# Designing a minibinder against a DUF4279 protein

The target is a DUF4279 domain-containing protein from an unclassified Phyllobacterium, possibly a single domain of it. The site spans several strands, their neighbouring loops and the C-terminal tail, mixing aromatic and charged side chains.

Target sequence: MAEVFQSAASVNFAGDDLDVEYVTRLMGAQPHLAYEKGKDHVLPNGKVRVAHTGLWNRKVKYRSLGDLNGQIAELLEPLTQNLDVWRLLSAKYRARIFCGLWLDRNNEGIDLQPETLLAVGMRGVRIELDIYSDRIM

Starting binder, 85 residues in four helices: DDEDVAELAEESKDEMKKIAKKILKALKNKDKKELKKIREKMIEKMNESDLTHEQAHKLQHIQSKYLRKLIGEKNVKLAKEILRQ

Computed backbone of the complex, before any changes:
Amino acid sequence: MAEVFQSAASVNFAGDDLDVEYVTRLMGAQPHLAYEKGKDHVLPNGKVRVAHTGLWNRKVKYRSLGDLNGQIAELLEPLTQNLDVWRLLSAKYRARIFCGLWLDRNNEGIDLQPETLLAVGMRGVRIELDIYSDRIM
Amino acid sequence: DDEDVAELAEESKDEMKKIAKKILKALKNKDKKELKKIREKMIEKMNESDLTHEQAHKLQHIQSKYLRKLIGEKNVKLAKEILRQ
Repeated sequence: MAEVFQSAASVNFAGDDLDVEYVTRLMGAQPHLAYEKGKDHVLPNGKVRVAHTGLWNRKVKYRSLGDLNGQIAELLEPLTQNLDVWRLLSAKYRARIFCGLWLDRNNEGIDLQPETLLAVGMRGVRIELDIYSDRIM
Repeated sequence: DDEDVAELAEESKDEMKKIAKKILKALKNKDKKELKKIREKMIEKMNESDLTHEQAHKLQHIQSKYLRKLIGEKNVKLAKEILRQ
């Protein structure tokens, strides 16, 4: 059942020469987390780190009732619909849609709809799934 | 960076102990509403962090292992059963 399944989706671009303002302008939305190689960024514990590579990242919320198709759609909706921009950035940087999944049982399935697969594929971006089954609740 | 996630996990241990106590109390009372609230607060905190989902996902994994140790396998199974009702 979907209510025992947690999921999240995010998109990021990474690379040593990543230019945060450039990616933000082309994507048409502010990142939730971004930094450039060699610049400081602050961890949630307040400590400062020097970035080893650049990152531009947007995310949709984790939910206790996962809807990965809806989450990917929500993720892509505010971003540019210009596929040439997507292909340019995906060729220039390491691009992915990251999907974090928590299974409630040993045998849980998800359904990626044709519309979702087409939208991601047309943008030239790989889907990465990271799946755990050991959540406590 | 995996080292950053490990550091955050270690620093979260006191918070995880408090969460474990809340879970055990809710289990004693078989309080489904309280278990749901605890789960949603954990998700809310993860969503509010300045982490990528990959970092948050790995952090949650490490924290889940620690919580499992604190509350025990029998209680993990009980919590899941109550939440599925």

All structures and outcomes here are computed predictions; none comes from an experiment. Each trial changes the best binder so far, called the template, and is judged against it. Changes are carried forward only when they improve on the template.

## Trial 1: Ile43 to Asp, Leu51 to Ile, Thr52 to Gln

The binder's Ile43 rests against target Gln6, Leu51 meets target Pro44 and Lys59, and Thr52 only grazes the site. Consider replacing them with Asp, Ile and Gln, which is predicted to leave binding alone. Asp43 pairs with target Arg135 and Gln52 hydrogen-bonds to target Arg96, but Ile51 loses the backbone bond to Lys59. Gains and losses may cancel.

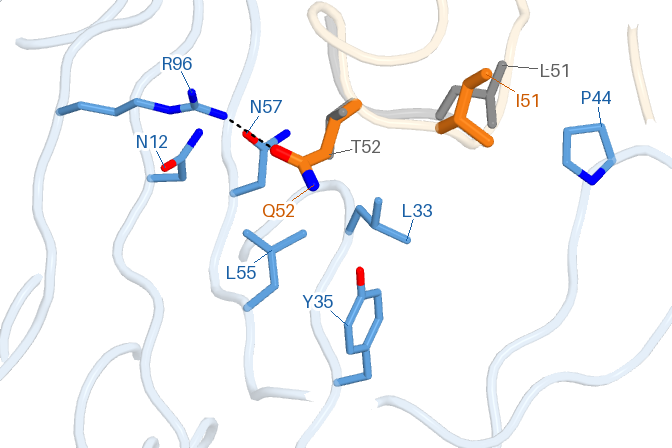
Thr52 to Gln and Leu51 to Ile near target Pro44, Leu55 and Arg96, with old side chains gray, new ones orange and target residues blue. In every panel, a dashed line is a polar contact in that particular model; the text counts only contacts that most of the models share.

## Trial 2: Asp1 to Glu, Ile38 to Lys, Leu67 to Tyr

Binder Asp1 has no lasting partner, while Ile38 and Leu67 lie against target Met137 and Ile136, respectively. In a word, the prediction is neutral. Lys38 largely lets go of Met137, but binder Met42 now reaches it, perhaps compensating. Tyr67 keeps the Ile136 contact.

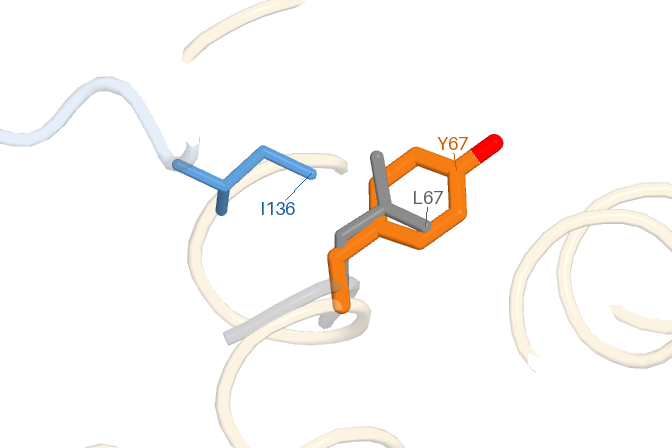
Leu67 to Tyr beside target Ile136.

## Trial 3: His57 to Asn

Binder His57 hydrogen-bonds to target Tyr62, Trp102 and the Asp130 backbone, and presses against Gly100, Leu101 and Tyr132. The Asn variant is expected to bind more strongly and becomes the template. Asn57 keeps the bonds to Tyr62 and Trp102 while withdrawing from Gly100, Leu101 and Asp130. A smaller polar group probably fits this crowded spot more comfortably.

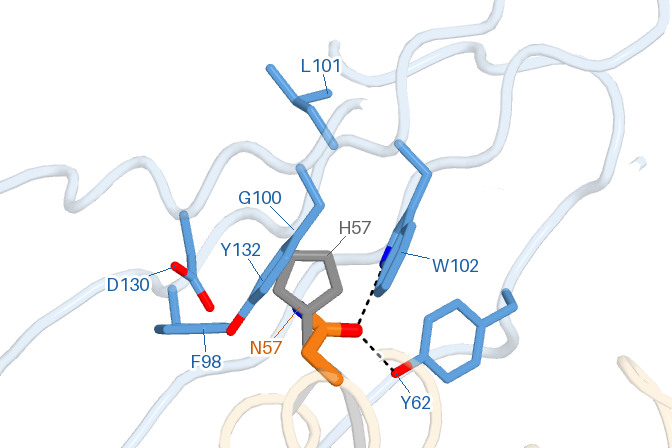
His57 to Asn among target Tyr62, Trp102, Asp130 and Tyr132.

## Trial 4: Lys65 to His

Binder Lys65 just brushes target Asp134. Computed for His here: essentially unaltered binding. His65 finds no regular partner, suggesting that the lysine contributes little.

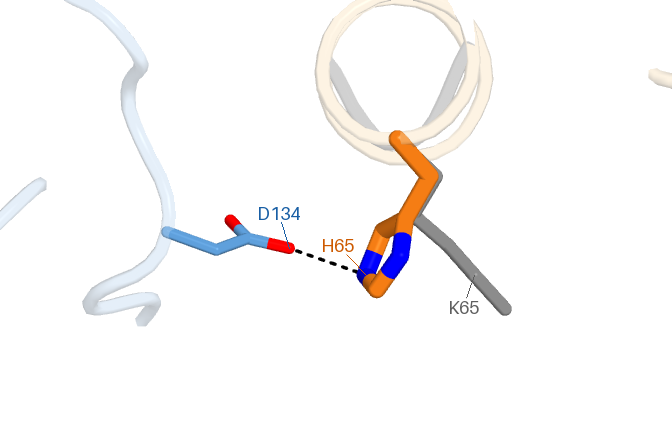
Lys65 to His near target Asp134.

## Trial 5: Leu35 to Tyr, Thr52 to Val, Arg68 to Glu

Binder Leu35 skims target Met137, Thr52 touches target Asn57, and Arg68 bonds to the backbone of target Asp134 and Arg135. Following these changes, modelled binding is about the same. Glu68 gives up those bonds, while Tyr35 gains one to the target's Ile136 backbone, possibly an even trade. Val52 keeps its contact.

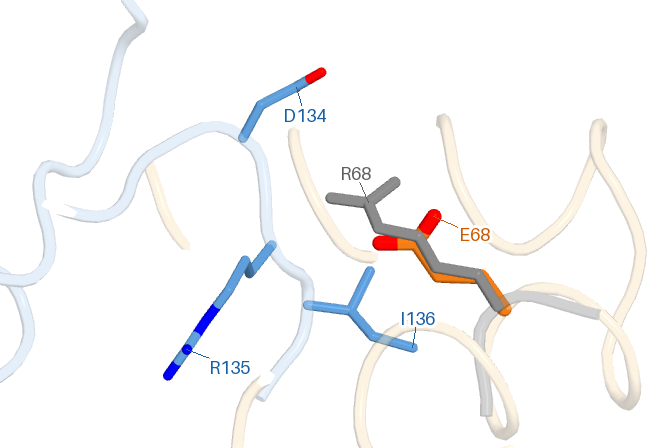
Arg68 to Glu beside target Asp134, Arg135 and Ile136.

## Trial 6: Leu8 to Met, Ser49 to Glu, His53 to Gln

Binder Leu8 touches target Pro44 and Asn45, and Ser49 makes a backbone bond to target Lys59. Binder His53 nestles among the target's strands, bonding to the Ala9 and Val60 backbones. Together, the three changes are predicted to worsen binding. Met8 and Glu49 keep their contacts, but Gln53 loses both bonds and some packing. That makes it a plausible cause, though it is not tested alone.

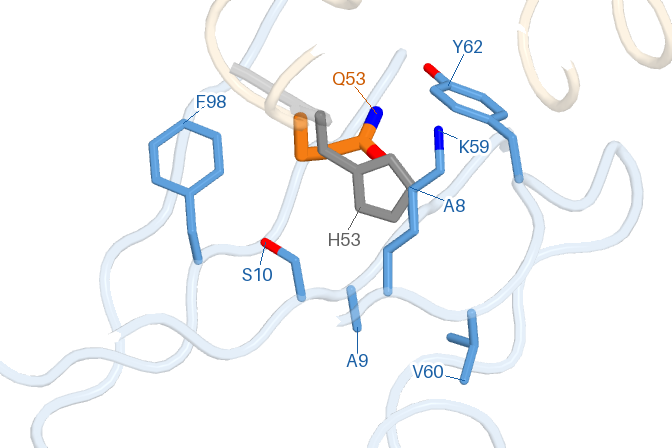
His53 to Gln among target Ala9, Val60, Tyr62 and Phe98.

## Trial 7: Lys36 to Arg, Asn47 to Leu, Arg84 to Val

Binder Lys36 has no steady partner. Asn47 touches target Lys61 and bonds to the Tyr62 backbone, and Arg84 forms a salt bridge with target Asp104. The prediction, summed up, is far worse. Leucine's side chain cannot hydrogen-bond, and Val84 loses touch with the target. Either lost polar link could be responsible.

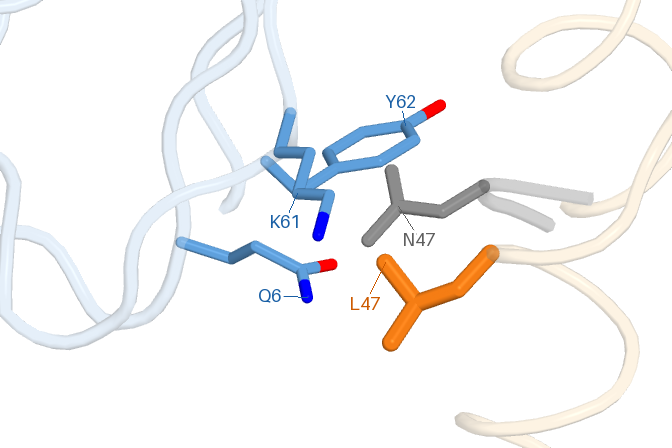
Asn47 to Leu beside target Lys61 and Tyr62.

## Trial 8: Ala79 to Ile

Binder Ala79 sits against target Met137. The Ile variant is expected to bind on par with the template. It touches the same methionine, so the extra bulk apparently adds little.

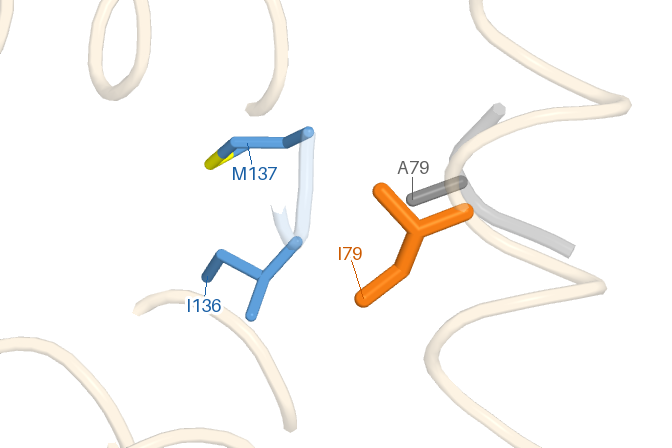
Ala79 to Ile near target Ile136 and Met137.

## Trial 9: Lys32 to Arg, His61 to Tyr, Lys80 to Arg

Binder Lys32 makes no lasting contact, His61 touches target Tyr132 and bonds to Asp134, and Lys80 bonds to the target's Arg135 backbone. Computed for this trio: much the same binding. Arg80 preserves its bond. Tyr61 loses its own but reaches target Trp102, which may make up the difference.

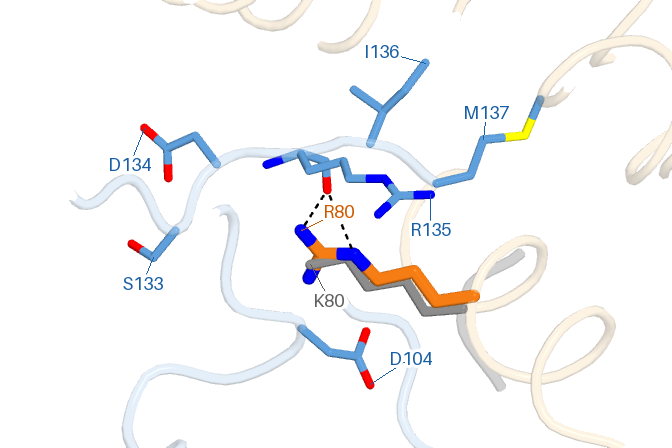
Lys80 to Arg near target Arg135, Ile136 and Met137.

## Trial 10: Ile23 to Val, Asp50 to Pro

Binder Ile23 contacts target Met137, while Asp50, in a loop, grazes target Leu33 and Pro44. Following both changes, predicted binding is enhanced, and this design becomes the template. Val23 retains its contact and Pro50 settles against Pro44. Proline may also stiffen the binder's loop, though the credit cannot be divided between the changes.

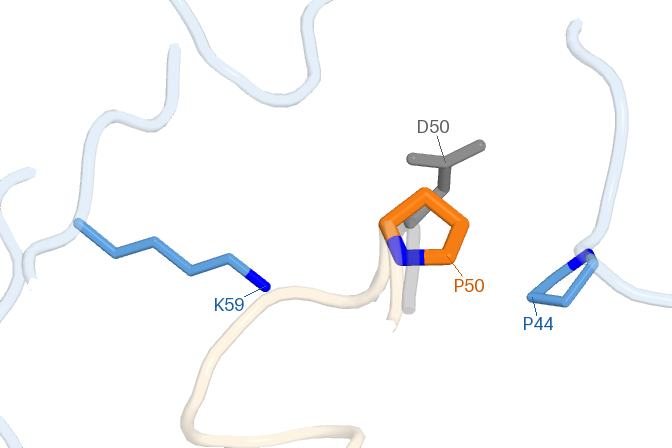
Asp50 to Pro near target Pro44 and Lys59.

## Trial 11: Pro50 to Tyr

Binder Pro50 now leans on target Pro44. Consider Tyr in its place, which is predicted to weaken binding. Despite its size, Tyr50 scarcely reaches Pro44. This isolated change suggests that proline's compact shape or rigidity matters.

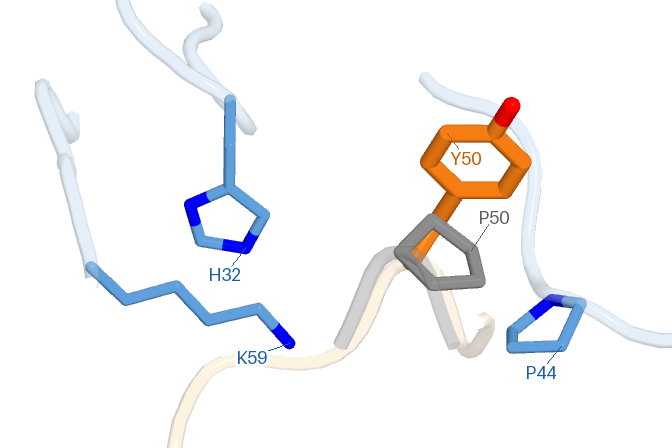
Pro50 to Tyr near target His32, Pro44 and Lys59.

## Trial 12: Arg39 to Gln, Ile43 to Leu, Ser64 to Asn

Binder Arg39 touches target Phe5 and Met137 but lies near the similarly charged Arg135. The binder's Ile43 and Ser64 make only glancing contacts. In a word, the prediction is better, and all three changes enter the template. Gln39 removes the like-charge pairing, Leu43 reaches target Tyr62, and Asn64 bonds to the target's Asp134 backbone and touches Ile136. Any of these could help.

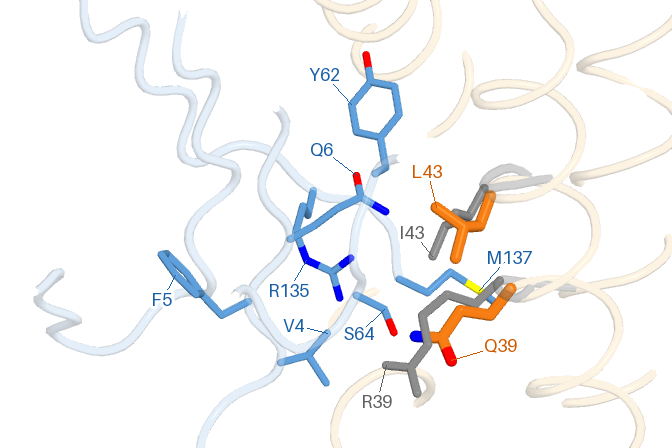
Arg39 to Gln and Ile43 to Leu near target Tyr62, Arg135 and Met137.

## Trial 13: Asn47 to Asp, His61 to Tyr, Lys65 to Gln

Binder Asn47 bonds to the target's Tyr62 backbone, His61 bonds to target Asp134, and Lys65 is unengaged. This variant is expected to bind more weakly than the template. Asp47 keeps its contacts, while Tyr61 loses its bond. Since Tyr61 is tolerated in trial 9, on an earlier template, the new charge at position 47 is a suspect.

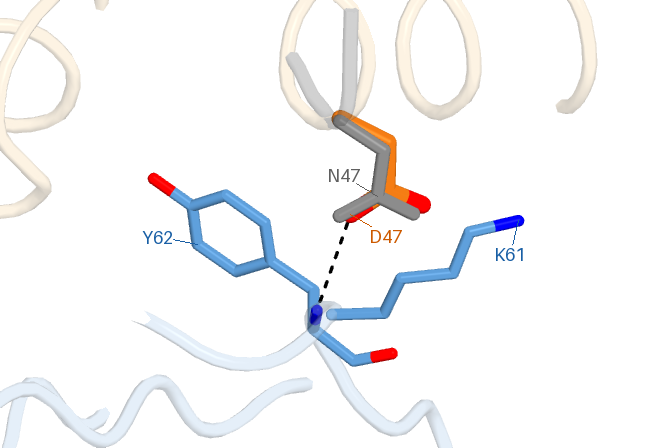
Asn47 to Asp beside target Lys61 and Tyr62.

## Trial 14: Met46 to Tyr, Ser49 to Met

Binder Met46 lies against target Tyr62, and Ser49 makes its backbone bond to target Lys59. Computed for the pair: weaker binding. Both interactions survive, so the contacts do not explain the decline.

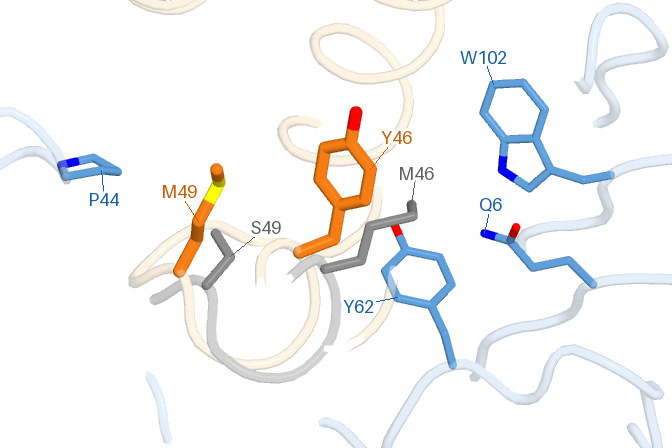
Met46 to Tyr and Ser49 to Met near target Pro44 and Tyr62.

## Trial 15: Ala20 to Gly, Ser49 to Met, Lys80 to Pro

Binder Ala20 has no regular partner, Ser49 bonds to target Lys59, and Lys80 engages target Arg135 and Ile136. Following these changes, modelled binding is reduced. Met49 keeps the bond and adds target Pro44, while Pro80 disengages. Glycine and proline can both destabilize helices, but Met49 is also shared with the previous trial, leaving the cause open.

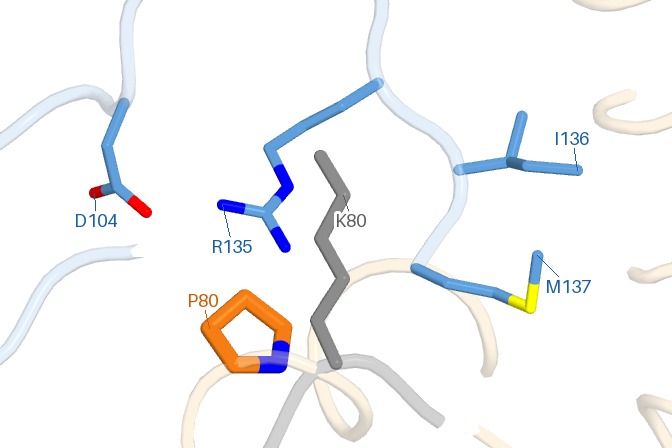
Lys80 to Pro near target Arg135 and Ile136.

## Trial 16: Val76 to Ala, Lys80 to Pro

Binder Val76 touches target Ile136, and Lys80 bonds to the target's Arg135 backbone. This pair of changes is predicted to leave binding much as it is. Ala76 hardly reaches Ile136, and Pro80 touches Arg135 without bonding. That bond seems dispensable, which points toward Gly20 or Met49 in trial 15.

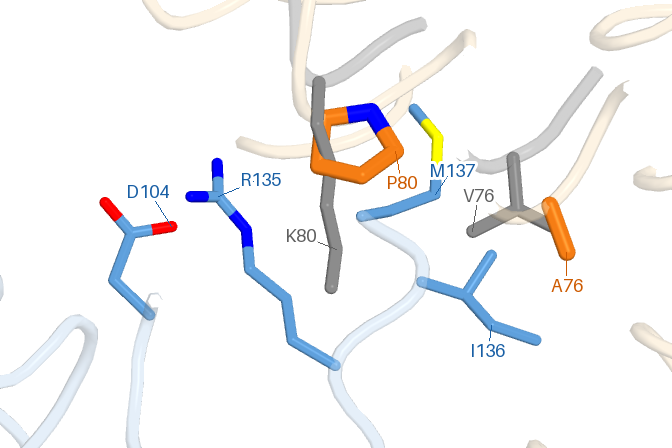
Lys80 to Pro and Val76 to Ala near target Arg135 and Ile136.

## Trial 17: Asn47 to Asp, His61 to Tyr

Binder Asn47 engages target Lys61 and Tyr62, while His61 engages target Tyr132 and Asp134. The prediction, in a word, is worse. Asp47 again keeps its contacts, but the binder's Tyr61 and Asn64 both lack their bonds to Asp134. The pair is thus unfavorable without Gln65, although neither member is isolated.

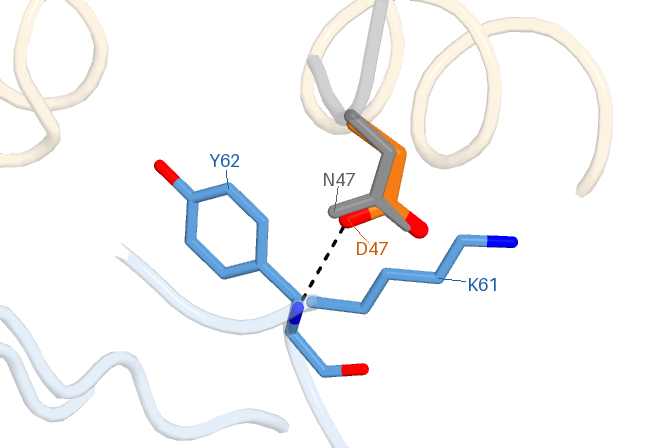
Asn47 to Asp near target Lys61 and Tyr62.

## Trial 18: Gln60 to Ile

Binder Gln60 rests on target Trp102. The Ile variant is expected to match the template's binding. Ile60 covers the same ring, so a polar tip appears unnecessary here.

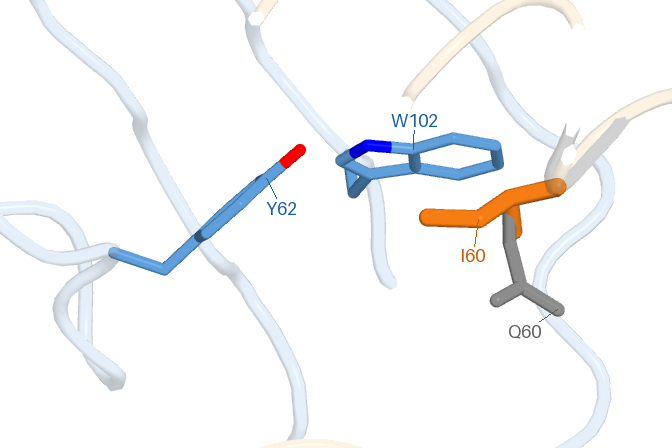
Gln60 to Ile near target Tyr62 and Trp102.

## The final design

The best design comes from trial 12 and carries Val23, Gln39, Leu43, Pro50, Asn57 and Asn64. It is predicted to bind far better than the start, with a confidently modelled interface.

Final sequence: DDEDVAELAEESKDEMKKIAKKVLKALKNKDKKELKKIQEKMLEKMNESPLTHEQANKLQHIQNKYLRKLIGEKNVKLAKEILRQ

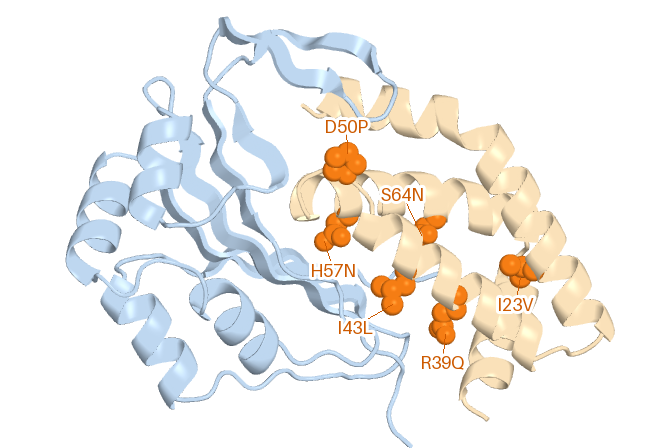
The final complex, with the target pale blue, the binder pale orange and side chains that differ from the start as orange spheres.

## What this target wants

The predictions favor well-fitted polar side chains at the center. Binder Asn57, bonding to target Tyr62 and Trp102, has the most direct support. Binder His53 and Asn47 reach the target's backbone and look worth keeping, as does Ser49; every design replacing one of them fares worse, though always alongside other changes. In the binder's loop, Pro50 is preferred to tyrosine against target Pro44.

Toward the target's tail, the favored combination is neutral Gln39, hydrophobic Leu43 and hydrogen-bonding Asn64, with nonpolar binder residues around target Ile136 and Met137. Binder positions 60, 65 and 79 tolerate the alternatives tried. Salt bridges from binder Asp4, Glu7 and Glu54 to target Arg49, Lys47 and Arg96 are present in the final model, but their value is untested.

The predictions argue against enlarging binder positions 49 and 50, pairing Asp47 with Tyr61, and especially giving up Asn47 and Arg84 together.